Designing a minibinder against an Smr domain from Mycoplasma-like bacteria

The site on the Smr domain-containing protein of Metamycoplasma salivarium poses a mixed chemical problem. Helical leucines and isoleucines offer a greasy surface, a neighbouring glycine-rich loop offers mostly backbone, and glutamate, glutamine and asparagine form a polar edge. One binder has to suit all three. Every structure and binding effect described here is computed, not measured.

The target sequence: MRWFNNKLDLHGANINKATSMVLNKFYDFDSYDYEDELVIVCGRGTGALILLVEQLLNENSYKYDYELNNYTFYIWKK

The starting binder, 85 residues long: MSLQEKFKELLKRSDRVGEEYPAARETAEGMKEVIRLLMKGDPKGREKLNEIAKKMGLPDIDVSLEDIPTVMPLLFAYIARRAAQ

Structure prediction before any mutation:
Amino acid sequence: MRWFNNKLDLHGANINKATSMVLNKFYDFDSYDYEDELVIVCGRGTGALILLVEQLLNENSYKYDYELNNYTFYIWKK
Amino acid sequence: MSLQEKFKELLKRSDRVGEEYPAARETAEGMKEVIRLLMKGDPKGREKLNEIAKKMGLPDIDVSLEDIPTVMPLLFAYIARRAAQ
């Protein structure tokens, strides 16, 4: 049995843990060619998680949109 | 490296951002003031940081002083990306 959970919730994660969680999710996302959207929820915690996720998205050249009201990134493959 | 030395390096990084990205110059100067206030332990440093964050479309940056040197480079990269658009 094989499928991709396209949502990652970073609520409660510190910077180091969030980095690991995001990078692992990117690896899984890239492993499923027909999966076309990843959703990362940063929660109501801090702007630090928003900054971290956007940095990692740019470093890995993903297309994304950020929705401020729900602290959520919507992510697509290049 | 001590926390004070890390903050001095952040001041230099803010200067480089303002020099490389003219559109970010005012924001970079604001960030230098944030760093100076944080070095003094002045609570206005966090207030100004979060004012800048709000203008950039970010929630409050609510991290410990020890974590500022990890998070501030991420903020500088964010500022630079917006200035380059």

The binder meets the site with its fourth helix and the preceding loop. Each variant is built on the best design so far, the template, and compared with it.

We begin with I52V/L74Y/L75F. Binder Ile52, in helix 3, makes no steady target contact. In helix 4, Leu74 lies against target Leu51, Leu52 and Gln55, and Leu75 against Leu51. Predicted recognition of the target improves, and this variant becomes the template. Tyr74 and Phe75 keep the same partners, while Val52 stays off the interface. The rings may cover the target's leucines more fully, though no single swap can be credited.

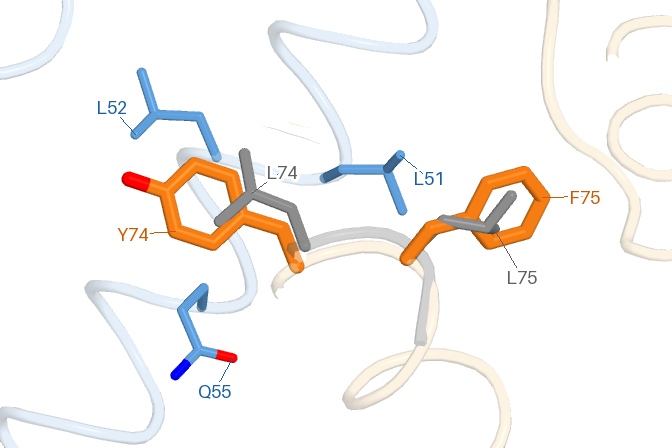
L74Y/L75F beside target Leu51, Leu52 and Gln55, with old side chains gray, new ones orange and target residues blue. Only one of the repeated predictions is pictured each time, with dashes for its possible hydrogen bonds; only those that persist from model to model count as bonds in the text.

In L58Q/F75Y/R81K, the binder's loop residue Leu58 starts out against target Ile50 and Leu51, and Phe75 against Leu51. Arg81, in helix 4, forms a salt bridge with target Glu54, hydrogen-bonds to Gln55 and leans on Asn58. The swaps make for a far worse predicted binder. No reliable complex emerges, so I can only suspect that polar groups suit the greasy patch poorly, or that lysine cannot match arginine's several interactions.

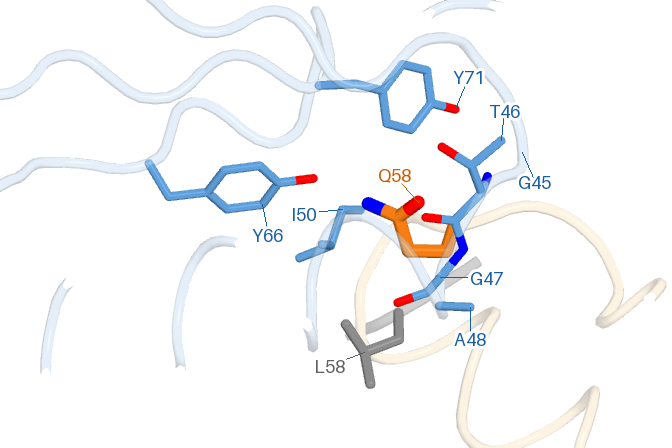
L58Q overlaid on the template's pose, near target Gly47, Ile50 and Tyr71.

F75W/Y78I/R81K alters the binder's Phe75 and Arg81 again, along with helix 4's Tyr78, which rests on target Leu51 and Glu54. Affinity will probably fall sharply. The binder's placement is again uncertain. R81K is common to both variants, but tryptophan's bulk or the loss of the ring at 78 could equally be responsible.

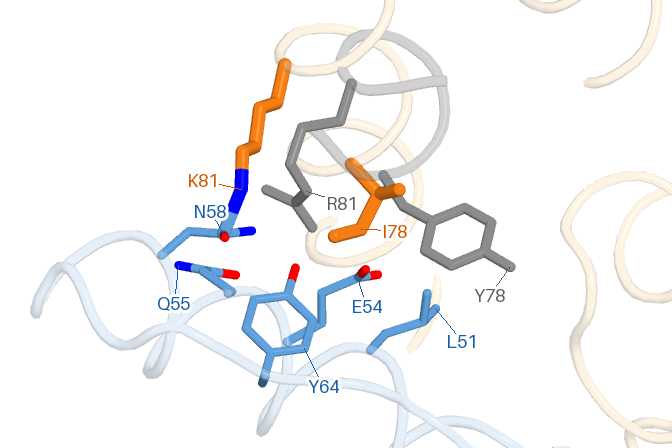
R81K and Y78I near target Leu51, Glu54, Gln55 and Asn58.

R13K/P73S/Y78H changes binder Arg13 in helix 1 and Pro73 in helix 4, neither in steady contact, and Tyr78 over target Leu51 and Glu54. Engagement will likely be enhanced, and all three swaps enter the template. His78 keeps both partners and adds a hydrogen bond to Glu54, while the binder's Arg82 loses its salt bridge to that glutamate. A small polar ring plausibly suits this border between grease and charge. Lys13 and Ser73 remain off the interface, but could help through the fold, particularly by removing a helical proline.

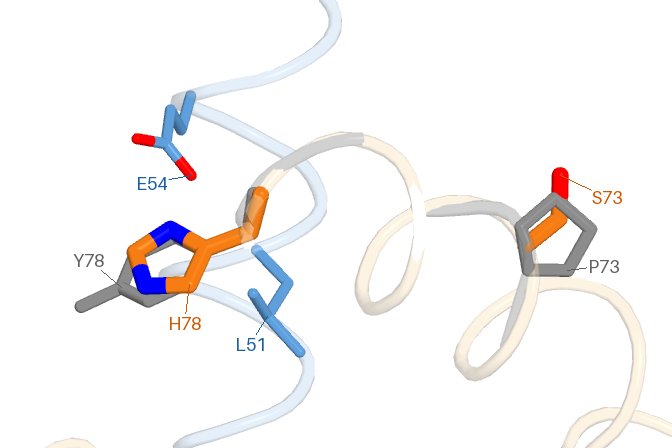
Y78H and P73S, with target Leu51 and Glu54.

Y74L/F75L/H78R replaces the three binder rings around target Leu51, including the histidine bonded to Glu54. The predicted consequence for complex formation is a loss. The leucines keep the rings' partners and Arg78 forms a salt bridge with Glu54, but it no longer packs against that residue, and binder Arg81 leaves target Asn58. A new charge pair apparently does not make up for the rings.

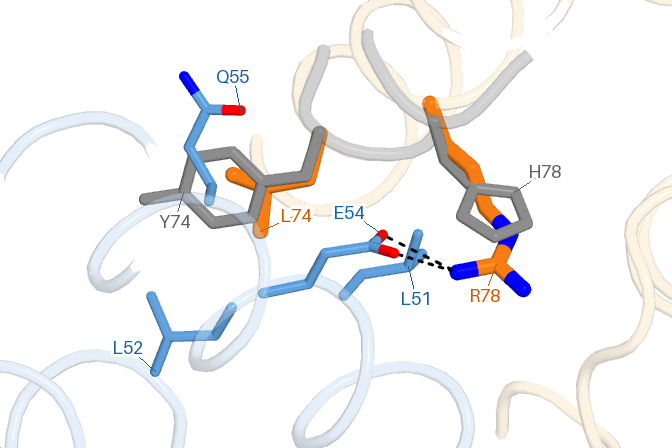
Y74L and H78R beside target Leu51, Leu52, Glu54 and Gln55.

In the current template, binder Leu58 touches target Leu51, Asp60 makes a backbone-to-backbone hydrogen bond with target Gly47, and Asp67 in helix 4 rests on target Ile15. With L58K/D60H/D67F, modelled recognition is much poorer, and no trustworthy arrangement is found. A charge beside Leu51 is one possible cause, though the other swaps cannot be excluded.

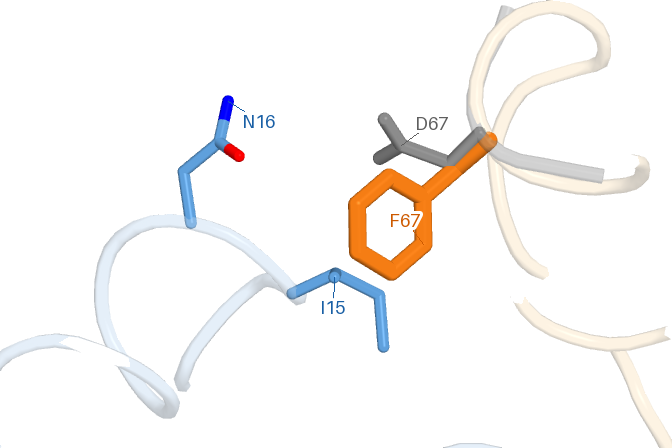
D67F superimposed on the template's pose, near target Ile15 and Asn16.

V71I/H78F/R81N takes in binder Val71, which sits on target Ile15 and Ala48, and the two partners of target Glu54, His78 and Arg81. It makes for a worse predicted binder. Ile71 keeps the same neighbours, Phe78 packs without hydrogen bonding, and Asn81 only grazes Glu54 and Asn58. The binder's Arg82 regains its salt bridge, which seems insufficient to replace the lost polar bonds.

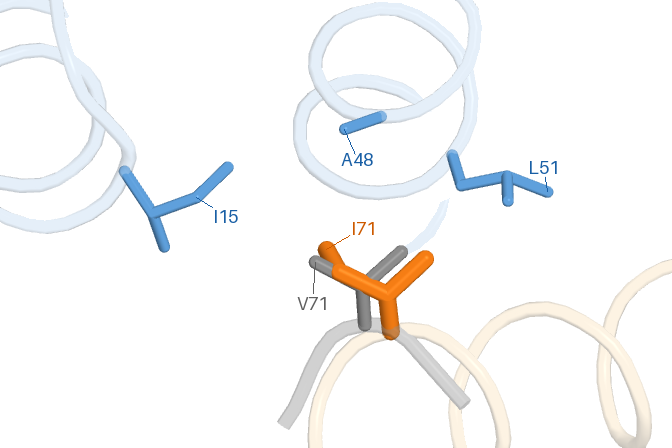
V71I beside target Ile15, Ala48 and Leu51.

P59E/D67L/R81D involves the binder's loop residue Pro59, nestled against target Gly45, Thr46, Gly47, Ile50 and Tyr71, plus Asp67 on Ile15 and Arg81 at the polar edge. Expected affinity drops steeply, and the complex cannot be modelled with confidence. Glutamate would bring charge into the proline's snug seat, and Asp81 would probably repel target Glu54.

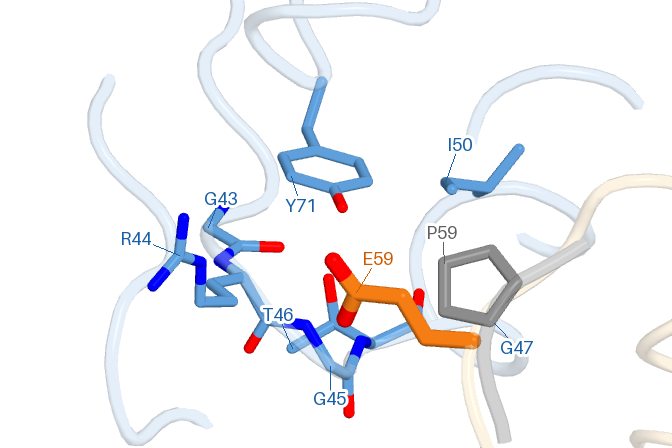
P59E laid onto the template's pose, near target Gly45, Thr46, Gly47, Ile50 and Tyr71.

L58F/D60E/I61R concerns the binder's loop, where Leu58 meets target Leu51, and Asp60 and Ile61 both meet Gly47. Engagement will likely be severely impaired. There is no dependable pose to inspect, but a long, charged arginine may be hard to fit where the two backbones approach closely.

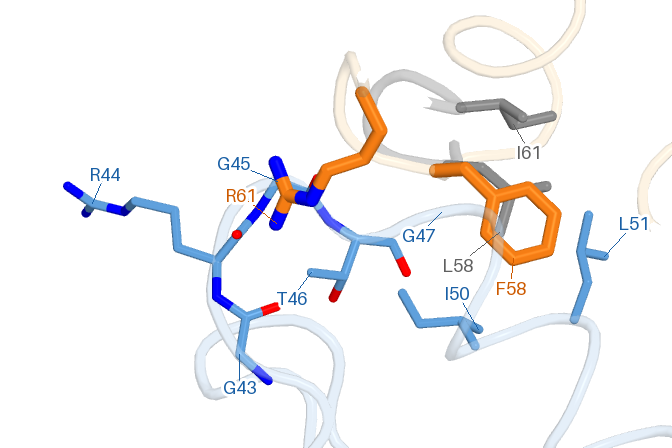
I61R and L58F set on the template's pose, near target Gly47, Ile50 and Leu51.

P59T/F75M/A77Q changes binder Pro59 at the target's glycine-rich loop, Phe75 on target Leu51, and helix 4's Ala77, which just brushes Gln55. The computed consequence is a large loss. Thr59 hydrogen-bonds to the backbone of target Thr46 and Gly47 and touches Gly45, but gives up Ile50 and Tyr71. Met75 stays on Leu51, and Gln77 packs against and hydrogen-bonds to Gln55. I infer that the added bonds are worth less than the shape of the proline, the phenylalanine, or both.

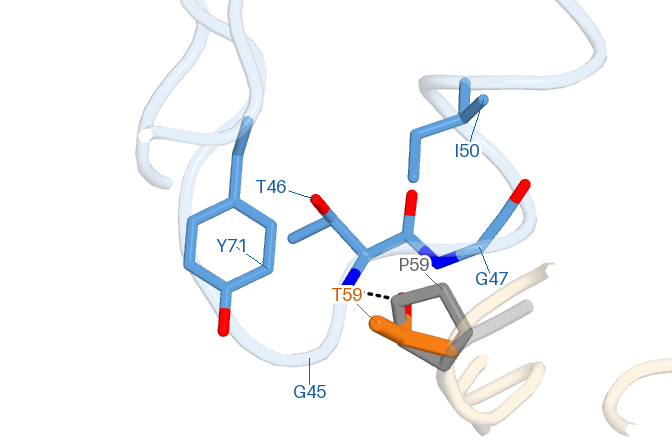
P59T beside target Gly45, Thr46, Gly47, Ile50 and Tyr71.

G57M/L58M/I61V returns to the binder's loop, where Gly57 skims target Leu68, Leu58 lies on Leu51 and Ile61 on Gly47. Predicted recognition is poorer than the template's. Met57 gains nothing, Met58 reaches target Ile50 as well as Leu51, and Val61 makes only faint contact with Gly47 and Ala48. The shorter valine, or the loss of glycine's backbone freedom, may be the cost.

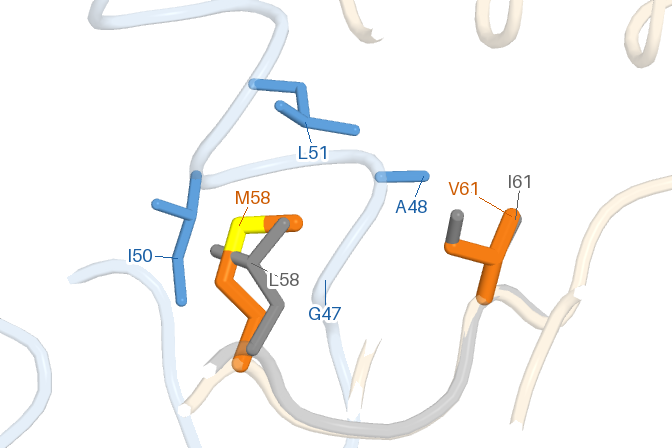
L58M and I61V beside target Gly47, Ala48, Ile50 and Leu51.

L58D/D60T/V63M swaps binder Leu58 on target Leu51, Asp60 at Gly47, and the loop's Val63, which lightly touches target Ile15 and Ala48. The model makes this a far worse binder and cannot place it securely. As with glutamine and lysine at 58, a polar side chain may be unwelcome beside the target's leucine.

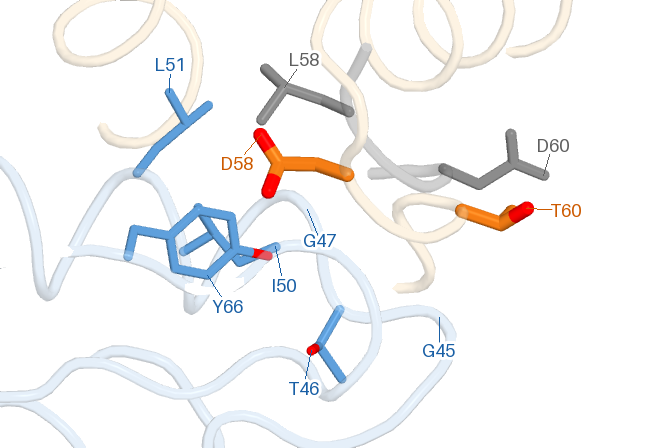
L58D and D60T overlaid on the template's pose, near target Gly47, Ile50 and Leu51.

P59E/D67S/A77L replaces binder Pro59 at the target's loop, Asp67 on target Ile15 and Ala77 near Gln55. Affinity will probably decrease greatly, and no convincing complex forms in the model. Glutamate at 59 has now done this with two different sets of companions, which strengthens the case for proline without proving it.

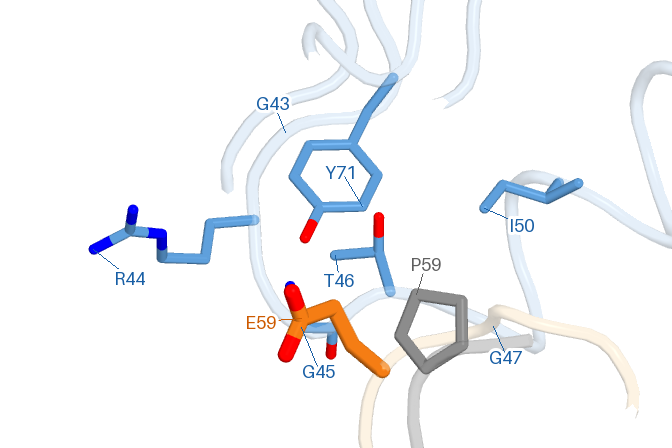
P59E superimposed on the template's pose, near target Gly45, Gly47, Ile50 and Tyr71.

G57A/L58F/H78F alters binder Gly57 near target Leu68, Leu58 on Leu51, and His78 with its bond to Glu54. Engagement will likely be impaired. Ala57 still only skims Leu68, and Phe58 covers target Ile50 and Leu51, so this ring alone does not prevent docking. Phe78 again lacks the hydrogen bond while binder Arg82 recovers its salt bridge, consistent with histidine offering the better arrangement.

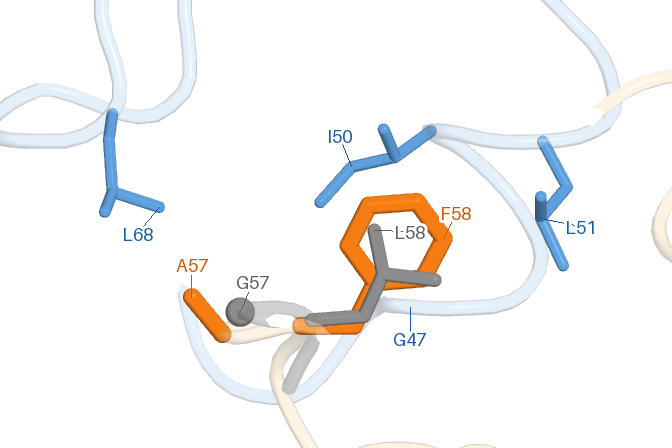
L58F and G57A beside target Gly47, Ile50, Leu51 and Leu68.

I61F/Y74I/A77G changes binder Ile61 on target Gly47, Tyr74 across Leu51, Leu52 and Gln55, and Ala77 near Gln55. The predicted loss is large. Phe61 extends to target Ala48 and Leu51, Ile74 keeps the tyrosine's partners, and Gly77 makes no steady contact. Binder His78 and Arg81 both stop packing against Glu54, and Arg81 loses its hydrogen bond to Gln55. Perhaps the bulkier loop displaces helix 4, or glycine loosens it.

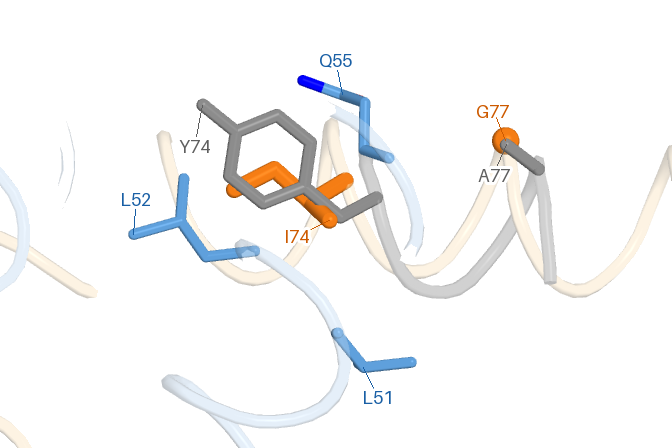
Y74I and A77G beside target Leu51, Leu52 and Gln55.

I61K/F75L/R81M replaces binder Ile61 at target Gly47, Phe75 on Leu51 and Arg81 at Glu54, Gln55 and Asn58. Computed recognition is far poorer, with no well-defined pose. Leucine at 75 has docked before, so suspicion falls more on the charge at 61 and on methionine's inability to form a salt bridge.

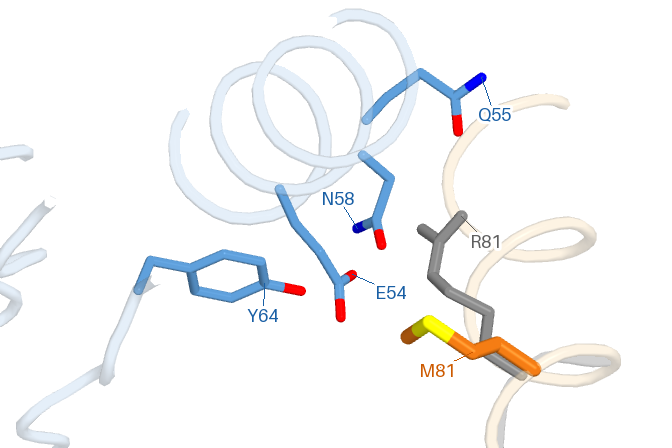
R81M laid onto the template's pose, near target Glu54, Gln55 and Asn58.

The best design overall is therefore the template carrying R13K/I52V/P73S/L74Y/L75F/Y78H. It is predicted to bind far better than the starting design, through a confidently modelled interface.

Its sequence: MSLQEKFKELLKKSDRVGEEYPAARETAEGMKEVIRLLMKGDPKGREKLNEVAKKMGLPDIDVSLEDIPTVMSYFFAHIARRAAQ

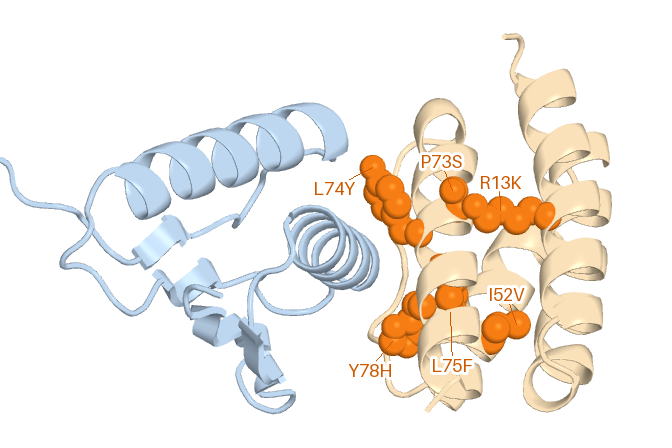
The whole final complex, with the target pale blue, the binder pale orange and side chains changed from the start as orange spheres.

So what does this target want? With the caveat that swaps always came in groups, the predictions favor surrounding its Leu51 with nonpolar surface: leucine at binder position 58, tyrosine at 74 and phenylalanine at 75. At the target's glycine-rich loop they favor the binder's compact Pro59, the backbone hydrogen bond from position 60, and Ile61 against target Gly47. Binder Asp67 and Val71 cover target Ile15. At the polar edge they favor histidine at binder position 78, which both packs and hydrogen-bonds to target Glu54, and arginine at 81, which spans Glu54, Gln55 and Asn58.

The predictions argue against polar or charged side chains at binder positions 58, 59 and 61, against replacing Arg81, and against trading the rings at 74 and 75 for aliphatic side chains. They also warn against giving up close packing for an extra hydrogen bond or salt bridge, since several variants gain one and still fare worse.